A tryptophan on a strand of type III pantothenate kinase, an enzyme of coenzyme A synthesis, marks the site that this 63-residue minibinder covers. All structures and changes in binding described here are computed, and none has been checked by measurement.

Target sequence: METSKPGCGLALDNDKQKPWLGLMIGNSRLHWAYCSGNAPLQTWVTDYNPKSAQLPVLLGKVPLMLASVVPEQTEVWRVYQPKILTLKNLPLVNLYPSFGIDRALAGLGTGLTYGFPCLVVDGGTALTITGFDQDKKLVGGAILPGLGLQLATLGDRLAALPKLEMDQLTELPDRWALDTPSAIFSGVVYGVLGALQSYLQDWQKLFPGAAMVITGGDGKILHGFLKEHSPNLSVAWDDNLIFLGMAAIHHGDRPIC

Starting binder: DFEDRIERAFIRLPRFLQRDADSEKAKRLRRAFKRFIEALMSGGDEEEVERLFEEFEELLDRA

In silico complex, binder last:
Amino acid sequence: METSKPGCGLALDNDKQKPWLGLMIGNSRLHWAYCSGNAPLQTWVTDYNPKSAQLPVLLGKVPLMLASVVPEQTEVWRVYQPKILTLKNLPLVNLYPSFGIDRALAGLGTGLTYGFPCLVVDGGTALTITGFDQDKKLVGGAILPGLGLQLATLGDRLAALPKLEMDQLTELPDRWALDTPSAIFSGVVYGVLGALQSYLQDWQKLFPGAAMVITGGDGKILHGFLKEHSPNLSVAWDDNLIFLGMAAIHHGDRPIC
Amino acid sequence: DFEDRIERAFIRLPRFLQRDADSEKAKRLRRAFKRFIEALMSGGDEEEVERLFEEFEELLDRA
């Protein structure tokens, strides 16, 4: 028998961990996970309205769980009869009506994986910071432009500035730059790192020892920069947080344990 | 046909990963799956998509 080992008494027969797809419709991109039971096995990202003729074959064969911050994109996927998540589906407290379902799912996934209280930083199109206390109650958060959006804004709105892309950002820039591209990277990166440091330090004061986790498309690079810039902050990186949150709800009628 | 092969591969994948999640074979399989699914769902070149699927399918068949 190949059961690896039970978690917190969560050992289930492997035959009960059937595959499902998670879809988080974000402001810029579609975020996907191929999951089994409570485990996202693989994630990926696509543009809106993927062009592949093979997509309907995949989606017609496994259950789809969907969350969206873009209502018109939700309609594209209704033909697959998804389980659509809203804030009311989530075991979180003090969520205001306009709160983003993506932030809620990331917070839930973080807290269930790393413990509550928890702080999650999502480095997406917007960079978001969200905190939940030990009772799963929203403490609050912040929203600012992500790295890519800041670079695009400077390049698109200012005639003298070049348009820079995230793939050009491979290492922590020098703070005091001597050419225009480097000055843009410095200002954007250190602006974001300064904000993160401020929020992370304040979180540590409110909840000493509580989890702090970075996720999102820019999460890995931000995590690396933060470790280099602020090595005294203990912050984890995890790409699966939204889908870990979905997994908890996917099994809501059937406990994982 | 190609669609049927994709379907069969997707059904088989979780069984192998749930049983051997940390092996080097499982890691290679995950990487091959990711490359394939990204190309497929992004509307990649048909020849490239088929090549990536064949790599993934071969690893899956050997698992």
């Amino acid at each position: 028998m190949e059961t690896s080992k039970p978690g917190c008494g969560l050992a289930l027969d492997n035959d009960k961990q059937k595959p499902w797809l998670g879809l988080m419709i974000g402001n810029s991109r579609l975020h996907w996970a191929y999951c089994s039971g409570n485990a996202p096995l693989q994630t990926w990202v696509t543009d809106y309205n993927p062009k592949s003729a093979q997509l309907p074959v995949l989606l017609g064969k496994v259950p789809l769980m969907l969350a969206s911050v873009v209502p018109e994109q939700t309609e594209v996927w209704r033909v697959y009869q998804p389980k659509i998540l809203t804030l009311k589906n989530l075991p979180l407290v003090n969520l205001y009506p306009s709160f983003g379902i993506d932030r809620a799912l990331a917070g839930l996934g973080t807290g269930l994986t790393y413990g509550f209280p928890c702080l999650v930083v999502d480095g997406g199109t917007a960079l978001t910071i969200t905190g939940f206390d030990q009772d799963k109650k929203l403490v609050g958060g912040a929203i600012l432009p992500g790295l890519g959006l800041q670079l695009a804004t400077l390049g698109d709105r200012l005639a003298a500035l070049p348009k820079l892309e995230m793939d050009q950002l491979t290492e922590l820039p020098d703070r005091w730059a001597l050419d225009t591209p480097s000055a843009i990277f410095s200002g954007v990166v250190y602006g974001v790192l300064g904000a993160l440091q401020s929020y992370l330090q304040d979180w540590q004061k409110l909840f000493p020892g509580a989890a702090m986790v970075i996720t999102g498309g820019d999460g890995k690079i931000l995590h690396g920069f933060l470790k280099e810039h602020s090595p005294n902050l203990s912050v984890a990186w995890d790409d699966n947080l939204i889908f870990l949150g979905m997994a908890a709800i996917h099994h809501g009628d059937r406990p994982i344990c | 046909d190609f669609e049927d092969r994709i379907e069969r591969a997707f059904i088989r994948l979780p069984r192998f990963l749930q049983r051997d999640a940390d092996s080097e074979k499982a890691k290679r399989l995950r990487r091959a799956f990711k490359r394939f699914i990204e190309a497929l769902m992004s509307g990649g070149d048909e020849e490239e998509v088929e090549r990536l699927f064949e790599e993934f399918e071969e690893l899956l068949d050997r698992a």

At the start, Ile37, Glu38 and Met41 on the binder's second helix gather around that tryptophan, the target's Trp44. Phe10, Leu13 and Pro14 on the first helix join Phe33 on the second against the target's Tyr34. Each mutant is made from the best design so far, the working design, and compared with it.

Per the model, Glu38Ala on the second helix probably does not alter affinity. Alanine gives up the glutamate's contact with target Trp44, and the binder shifts, losing links to the target's Tyr34 and Lys61 while binder Met41 reaches target Thr46. The glutamate's contact seems dispensable, but the swap is not kept.

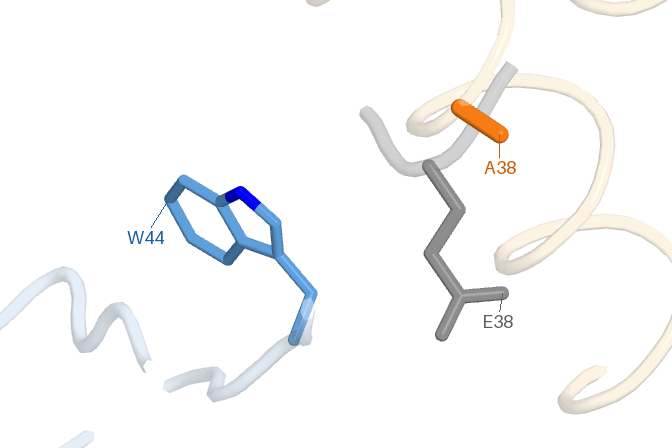
Glu38Ala beside target Trp44, with the old side chain in gray, the new one in orange and the target in blue. Only one of the repeated predictions is pictured each time, with dashes for its possible hydrogen bonds; a bond that most other predictions lack is treated as absent in the text.

In the predictions, Ile37Met appears to boost binding. Both side chains rest against target Trp44 from the second helix, but the unbranched, flexible methionine may fit the ring more comfortably. Elsewhere, binder Phe2 meets target Gln54, and binder Asp4 forms a salt bridge with target Lys61. This mutant becomes the working design.

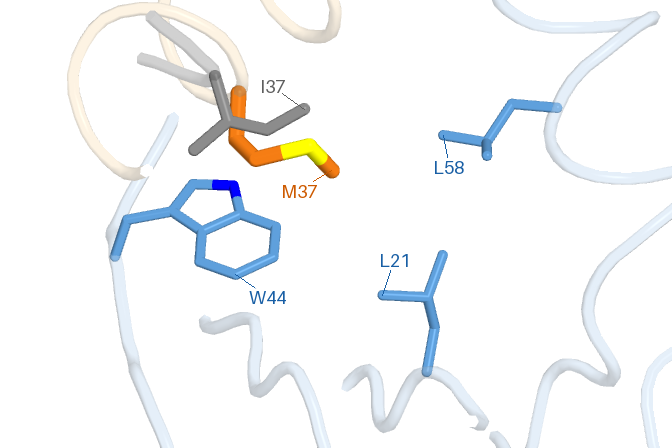
Ile37Met with the target's Leu21, Trp44 and Leu58.

For the Leu17Lys mutant, predicted affinity stays level. The first-helix leucine lies against target Leu41, whereas the charged lysine finds no lasting partner and the binder adopts a different pose. The contacts do not explain why this costs so little. Leucine stays.

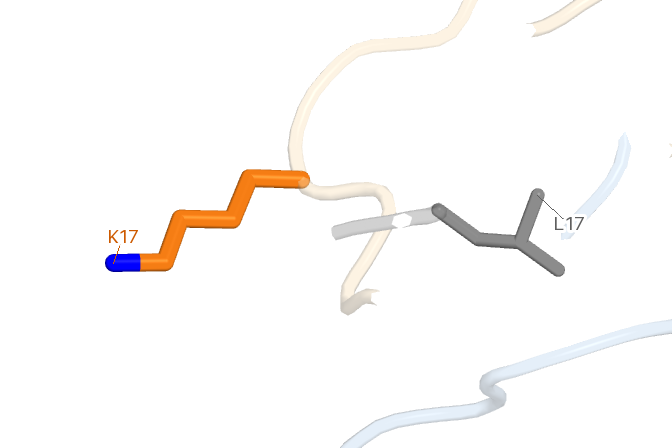
Leu17Lys, with the old binder laid onto the new pose.

The model suggests that Glu38Asp lowers affinity sharply. Glutamate leans on target Trp44, but with aspartate the binder cannot be placed reliably. Since alanine also loses that contact and is tolerated, a likelier cause is aspartate's poor fit in a helix. The swap is dropped.

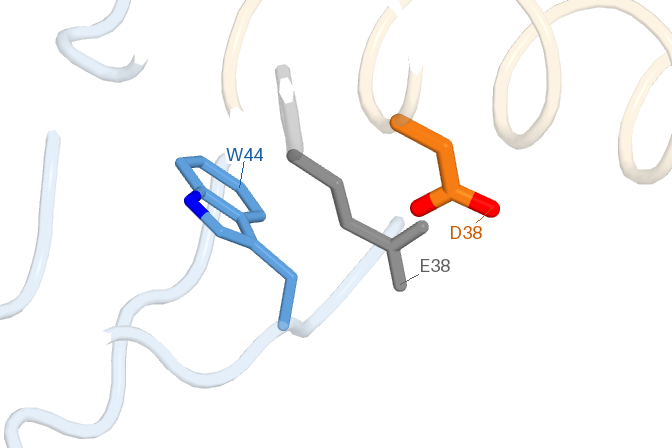
Glu38Asp beside the target's Trp44.

Glu7Asp, on the first helix, appears to compromise modelled binding. Glutamate makes a salt bridge with target Lys61, while the shorter aspartate instead touches target Leu58 and hydrogen-bonds to its backbone. The binder shifts, and its Phe2, Glu3 and Asp4 lose their partners. Reduced reach may be responsible, and the working design keeps Glu7.

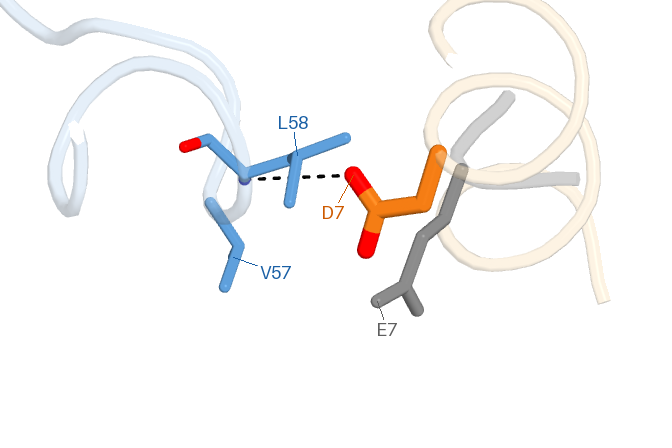
Glu7Asp near target Val57 and Leu58, with the old binder laid onto the new pose.

With Met41Tyr, computed affinity falls. The second-helix methionine nestles among the target's Trp32, Trp44 and Leu55. Tyrosine leaves Trp32, reaches target Gln54 and hydrogen-bonds to the target backbone at Leu55 and Val57. The rigid ring seems to displace the binder at a cost those bonds do not repay, so methionine remains.

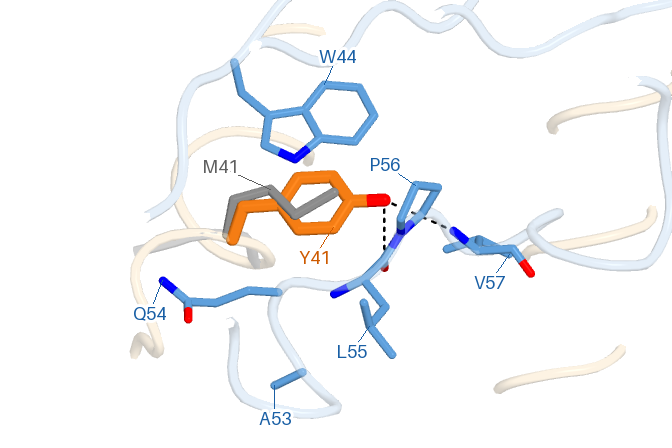
Met41Tyr with target Trp44 and Ala53 through Val57, the old binder laid onto the new pose.

Leu17Ala probably leaves affinity unchanged, according to the model. Alanine only grazes target Leu41, but binder Gln18 now leans on that residue and may compensate. Together with the lysine mutant, this suggests that position 17 contributes little. The working design is unchanged.

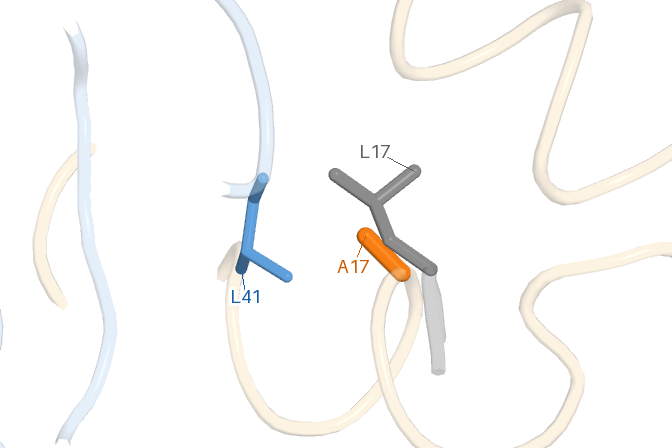
Leu17Ala beside the target's Leu41.

In the predictions, Leu13His appears to compromise binding severely. Leucine on the first helix lies against target Tyr34, and the histidine mutant yields no trustworthy arrangement of the complex. A more polar ring is plausibly a poor cover for the tyrosine, though there are no new contacts to inspect. Leu13 is retained.

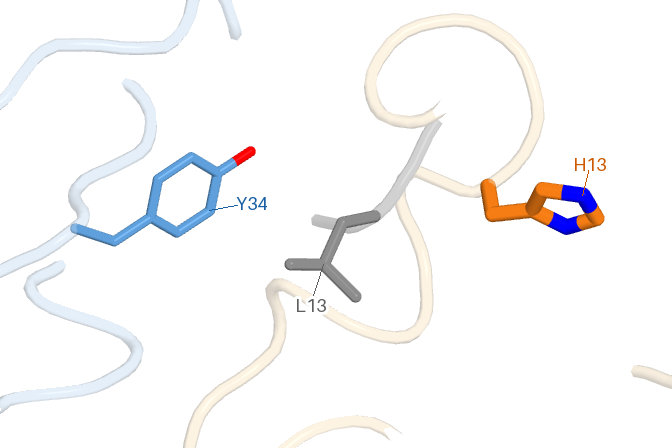
Leu13His beside target Tyr34, with the mutant laid onto the earlier design's pose.

For the Phe10Leu mutant, predicted affinity rises. Leucine preserves this first-helix position's packing and backbone hydrogen bond with target Tyr34, and trades the target's Leu58 and Val62 for Pro19. As the binder shifts, its Glu3 and Ile6 take up Leu58 and its Ile11 also meets Pro19, although its Glu7 loses the salt bridge. The smaller hydrophobic side chain may let the helix settle better. The swap is carried forward.

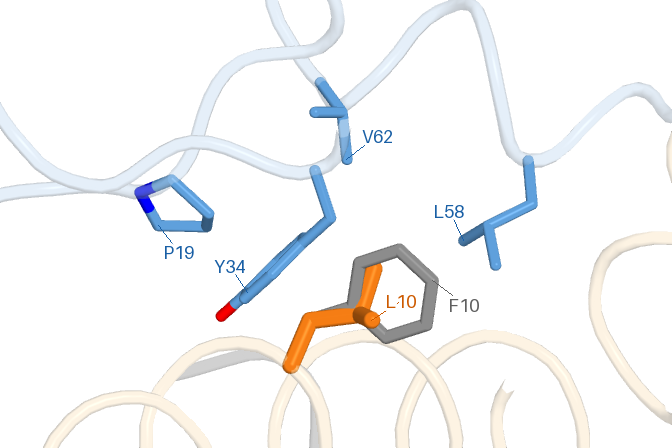
Phe10Leu with the target's Pro19, Tyr34, Leu58 and Val62.

Per the model, Met41Ile probably makes no difference to affinity. Isoleucine holds the target's Trp32 and Trp44 while giving up Leu59 and a backbone hydrogen bond to Asn49. Set beside the tyrosine mutant, this hints that touching both tryptophans is what counts. The working design keeps methionine.

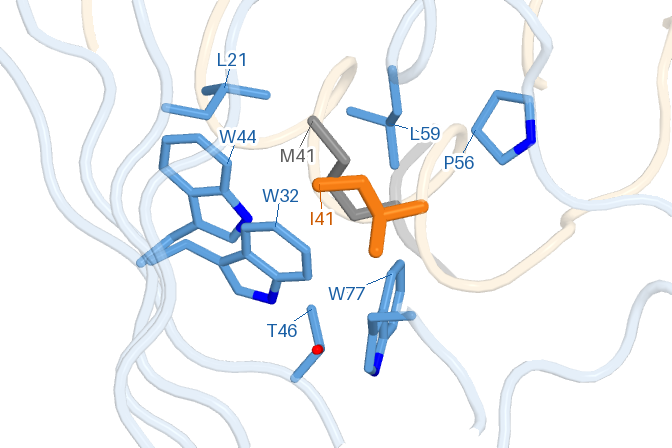
Met41Ile among target residues including Trp32, Trp44 and Leu59.

Glu38Leu appears neutral for computed binding. Leucine lies on target Trp44 as glutamate does, while binder Glu7 regains its salt bridge and other first-helix contacts lapse. Like alanine and glutamate, leucine suits a helix, which may matter more here than charge or hydrophobicity. The swap is not adopted.

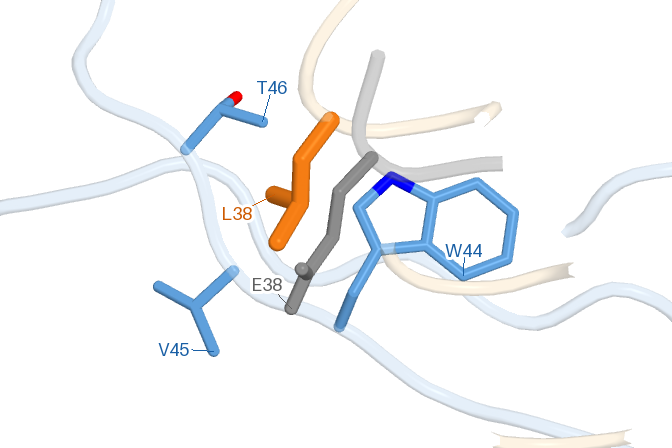
Glu38Leu with the target's Trp44, Val45 and Thr46.

With Met37Trp, predicted affinity falls steeply. Methionine touches target Trp44, whereas tryptophan also spreads onto the target's Tyr34, Gln42 and Leu58. The binder shifts, and its Glu3 and Ile6 come off Leu58. The bulky ring may act as a wedge, gaining contacts of its own at the expense of the overall fit. Met37 stays.

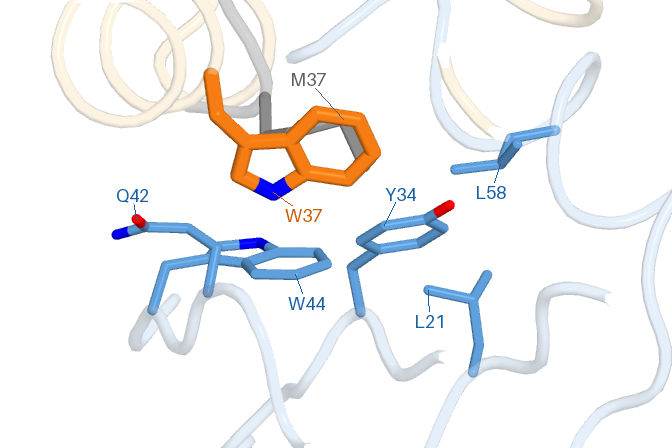
Met37Trp with the target's Leu21, Tyr34, Gln42, Trp44 and Leu58.

The model indicates that Gln18Met probably does not change affinity. Either side chain reaches target Leu41 from the first helix, so making this contact more hydrophobic seems to offer little. Glutamine remains in the working design.

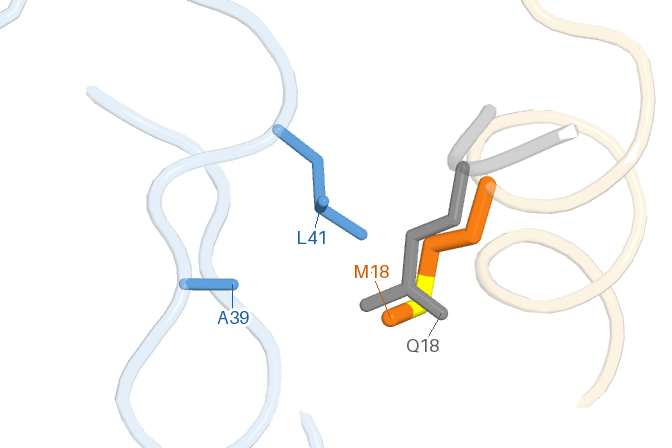
Gln18Met beside the target's Ala39 and Leu41.

Glu38Gly appears to weaken modelled binding greatly. Glycine has no stable hold on target Trp44, binder Leu10 loses its backbone hydrogen bond to target Tyr34, and binder Asp4 loses its salt bridge. Glycine and aspartate both form helices poorly, so a destabilized second helix would account for the whole pattern at this position. The swap is discarded.

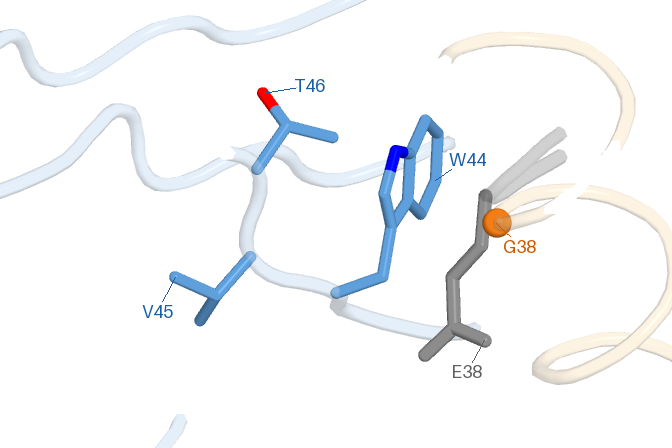
Glu38Gly with the target's Trp44, Val45 and Thr46.

For the Phe33Gln mutant, computed affinity drops far below that of the working design. The second-helix phenylalanine spans the target's Tyr34 and Gln42, and with glutamine the binder's placement becomes uncertain. A polar amide presumably cannot replace the ring's broad nonpolar face. Phe33 is kept.

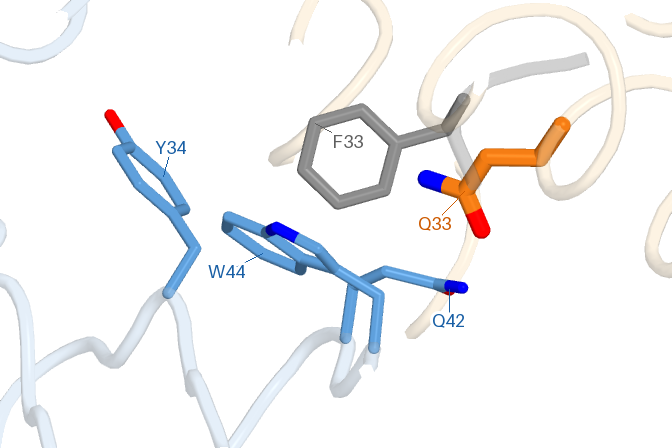
Phe33Gln with the target's Tyr34, Gln42 and Trp44.

Per the model, Leu40Trp probably boosts affinity. From the second helix, leucine reaches only Pro56 in a target loop, while tryptophan also covers the target's Leu58 and Leu59. The pose adjusts, bringing binder Glu7 onto Leu58 and binder Met37 onto Leu59, though binder Asp4 loses its salt bridge. This hydrophobic patch seems to have room for a large ring, and the swap joins the working design.

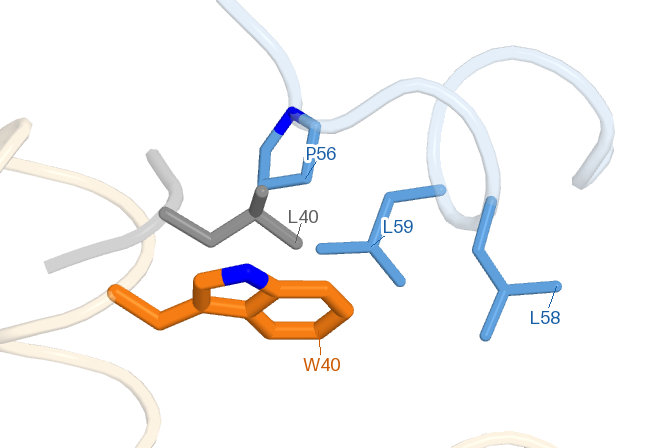
Leu40Trp with the target's Pro56, Leu58 and Leu59.

With Ser42Asn, predicted affinity falls a long way. The second-helix serine only brushes target Thr46, whereas asparagine presses against it and hydrogen-bonds to the backbone of target Asp47. The binder shifts and gains polar links elsewhere, but its Ile6 and Glu7 leave target Leu58 and its Leu10 no longer lies against target Tyr34. That lost packing probably outweighs the new bonds, and serine stays.

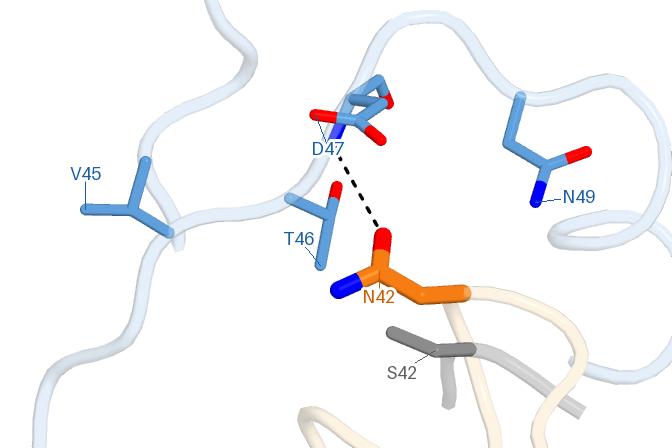
Ser42Asn with the target's Val45, Thr46, Asp47 and Asn49.

The best design overall combines Ile37Met, Phe10Leu and Leu40Trp. It is predicted to bind far better than the starting binder, with a confidently modelled interface.

Final binder: DFEDRIERALIRLPRFLQRDADSEKAKRLRRAFKRFMEAWMSGGDEEEVERLFEEFEELLDRA

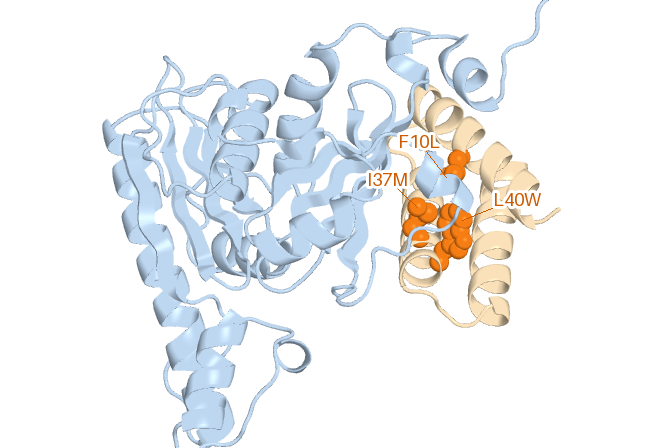
The final complex, with the target in pale blue, the binder in pale orange and the side chains that differ from the start as orange spheres.

On this target, the predictions favor hydrophobic side chains sized to each patch. Around target Tyr34, they favor leucine at binder positions 10 and 13 and phenylalanine at 33. Around the target's Trp44 and Trp32, they favor a flexible methionine at binder position 37 and methionine or isoleucine at 41. Over the target's Pro56, Leu58 and Leu59, they favor the broad ring of tryptophan at binder position 40.

Elsewhere on the binder, position 38 seems to need a good helix former such as glutamate, alanine or leucine, position 7 does better with glutamate than aspartate, and positions 17 and 18 tolerate the swaps tried. The predictions argue against polar replacements at 13 and 33, bulky rings at 37 and 41, glycine or aspartate at 38, and asparagine in place of the small serine at 42. They also counsel against gaining a hydrogen bond to the target's backbone at the price of moving the helices off their existing contacts.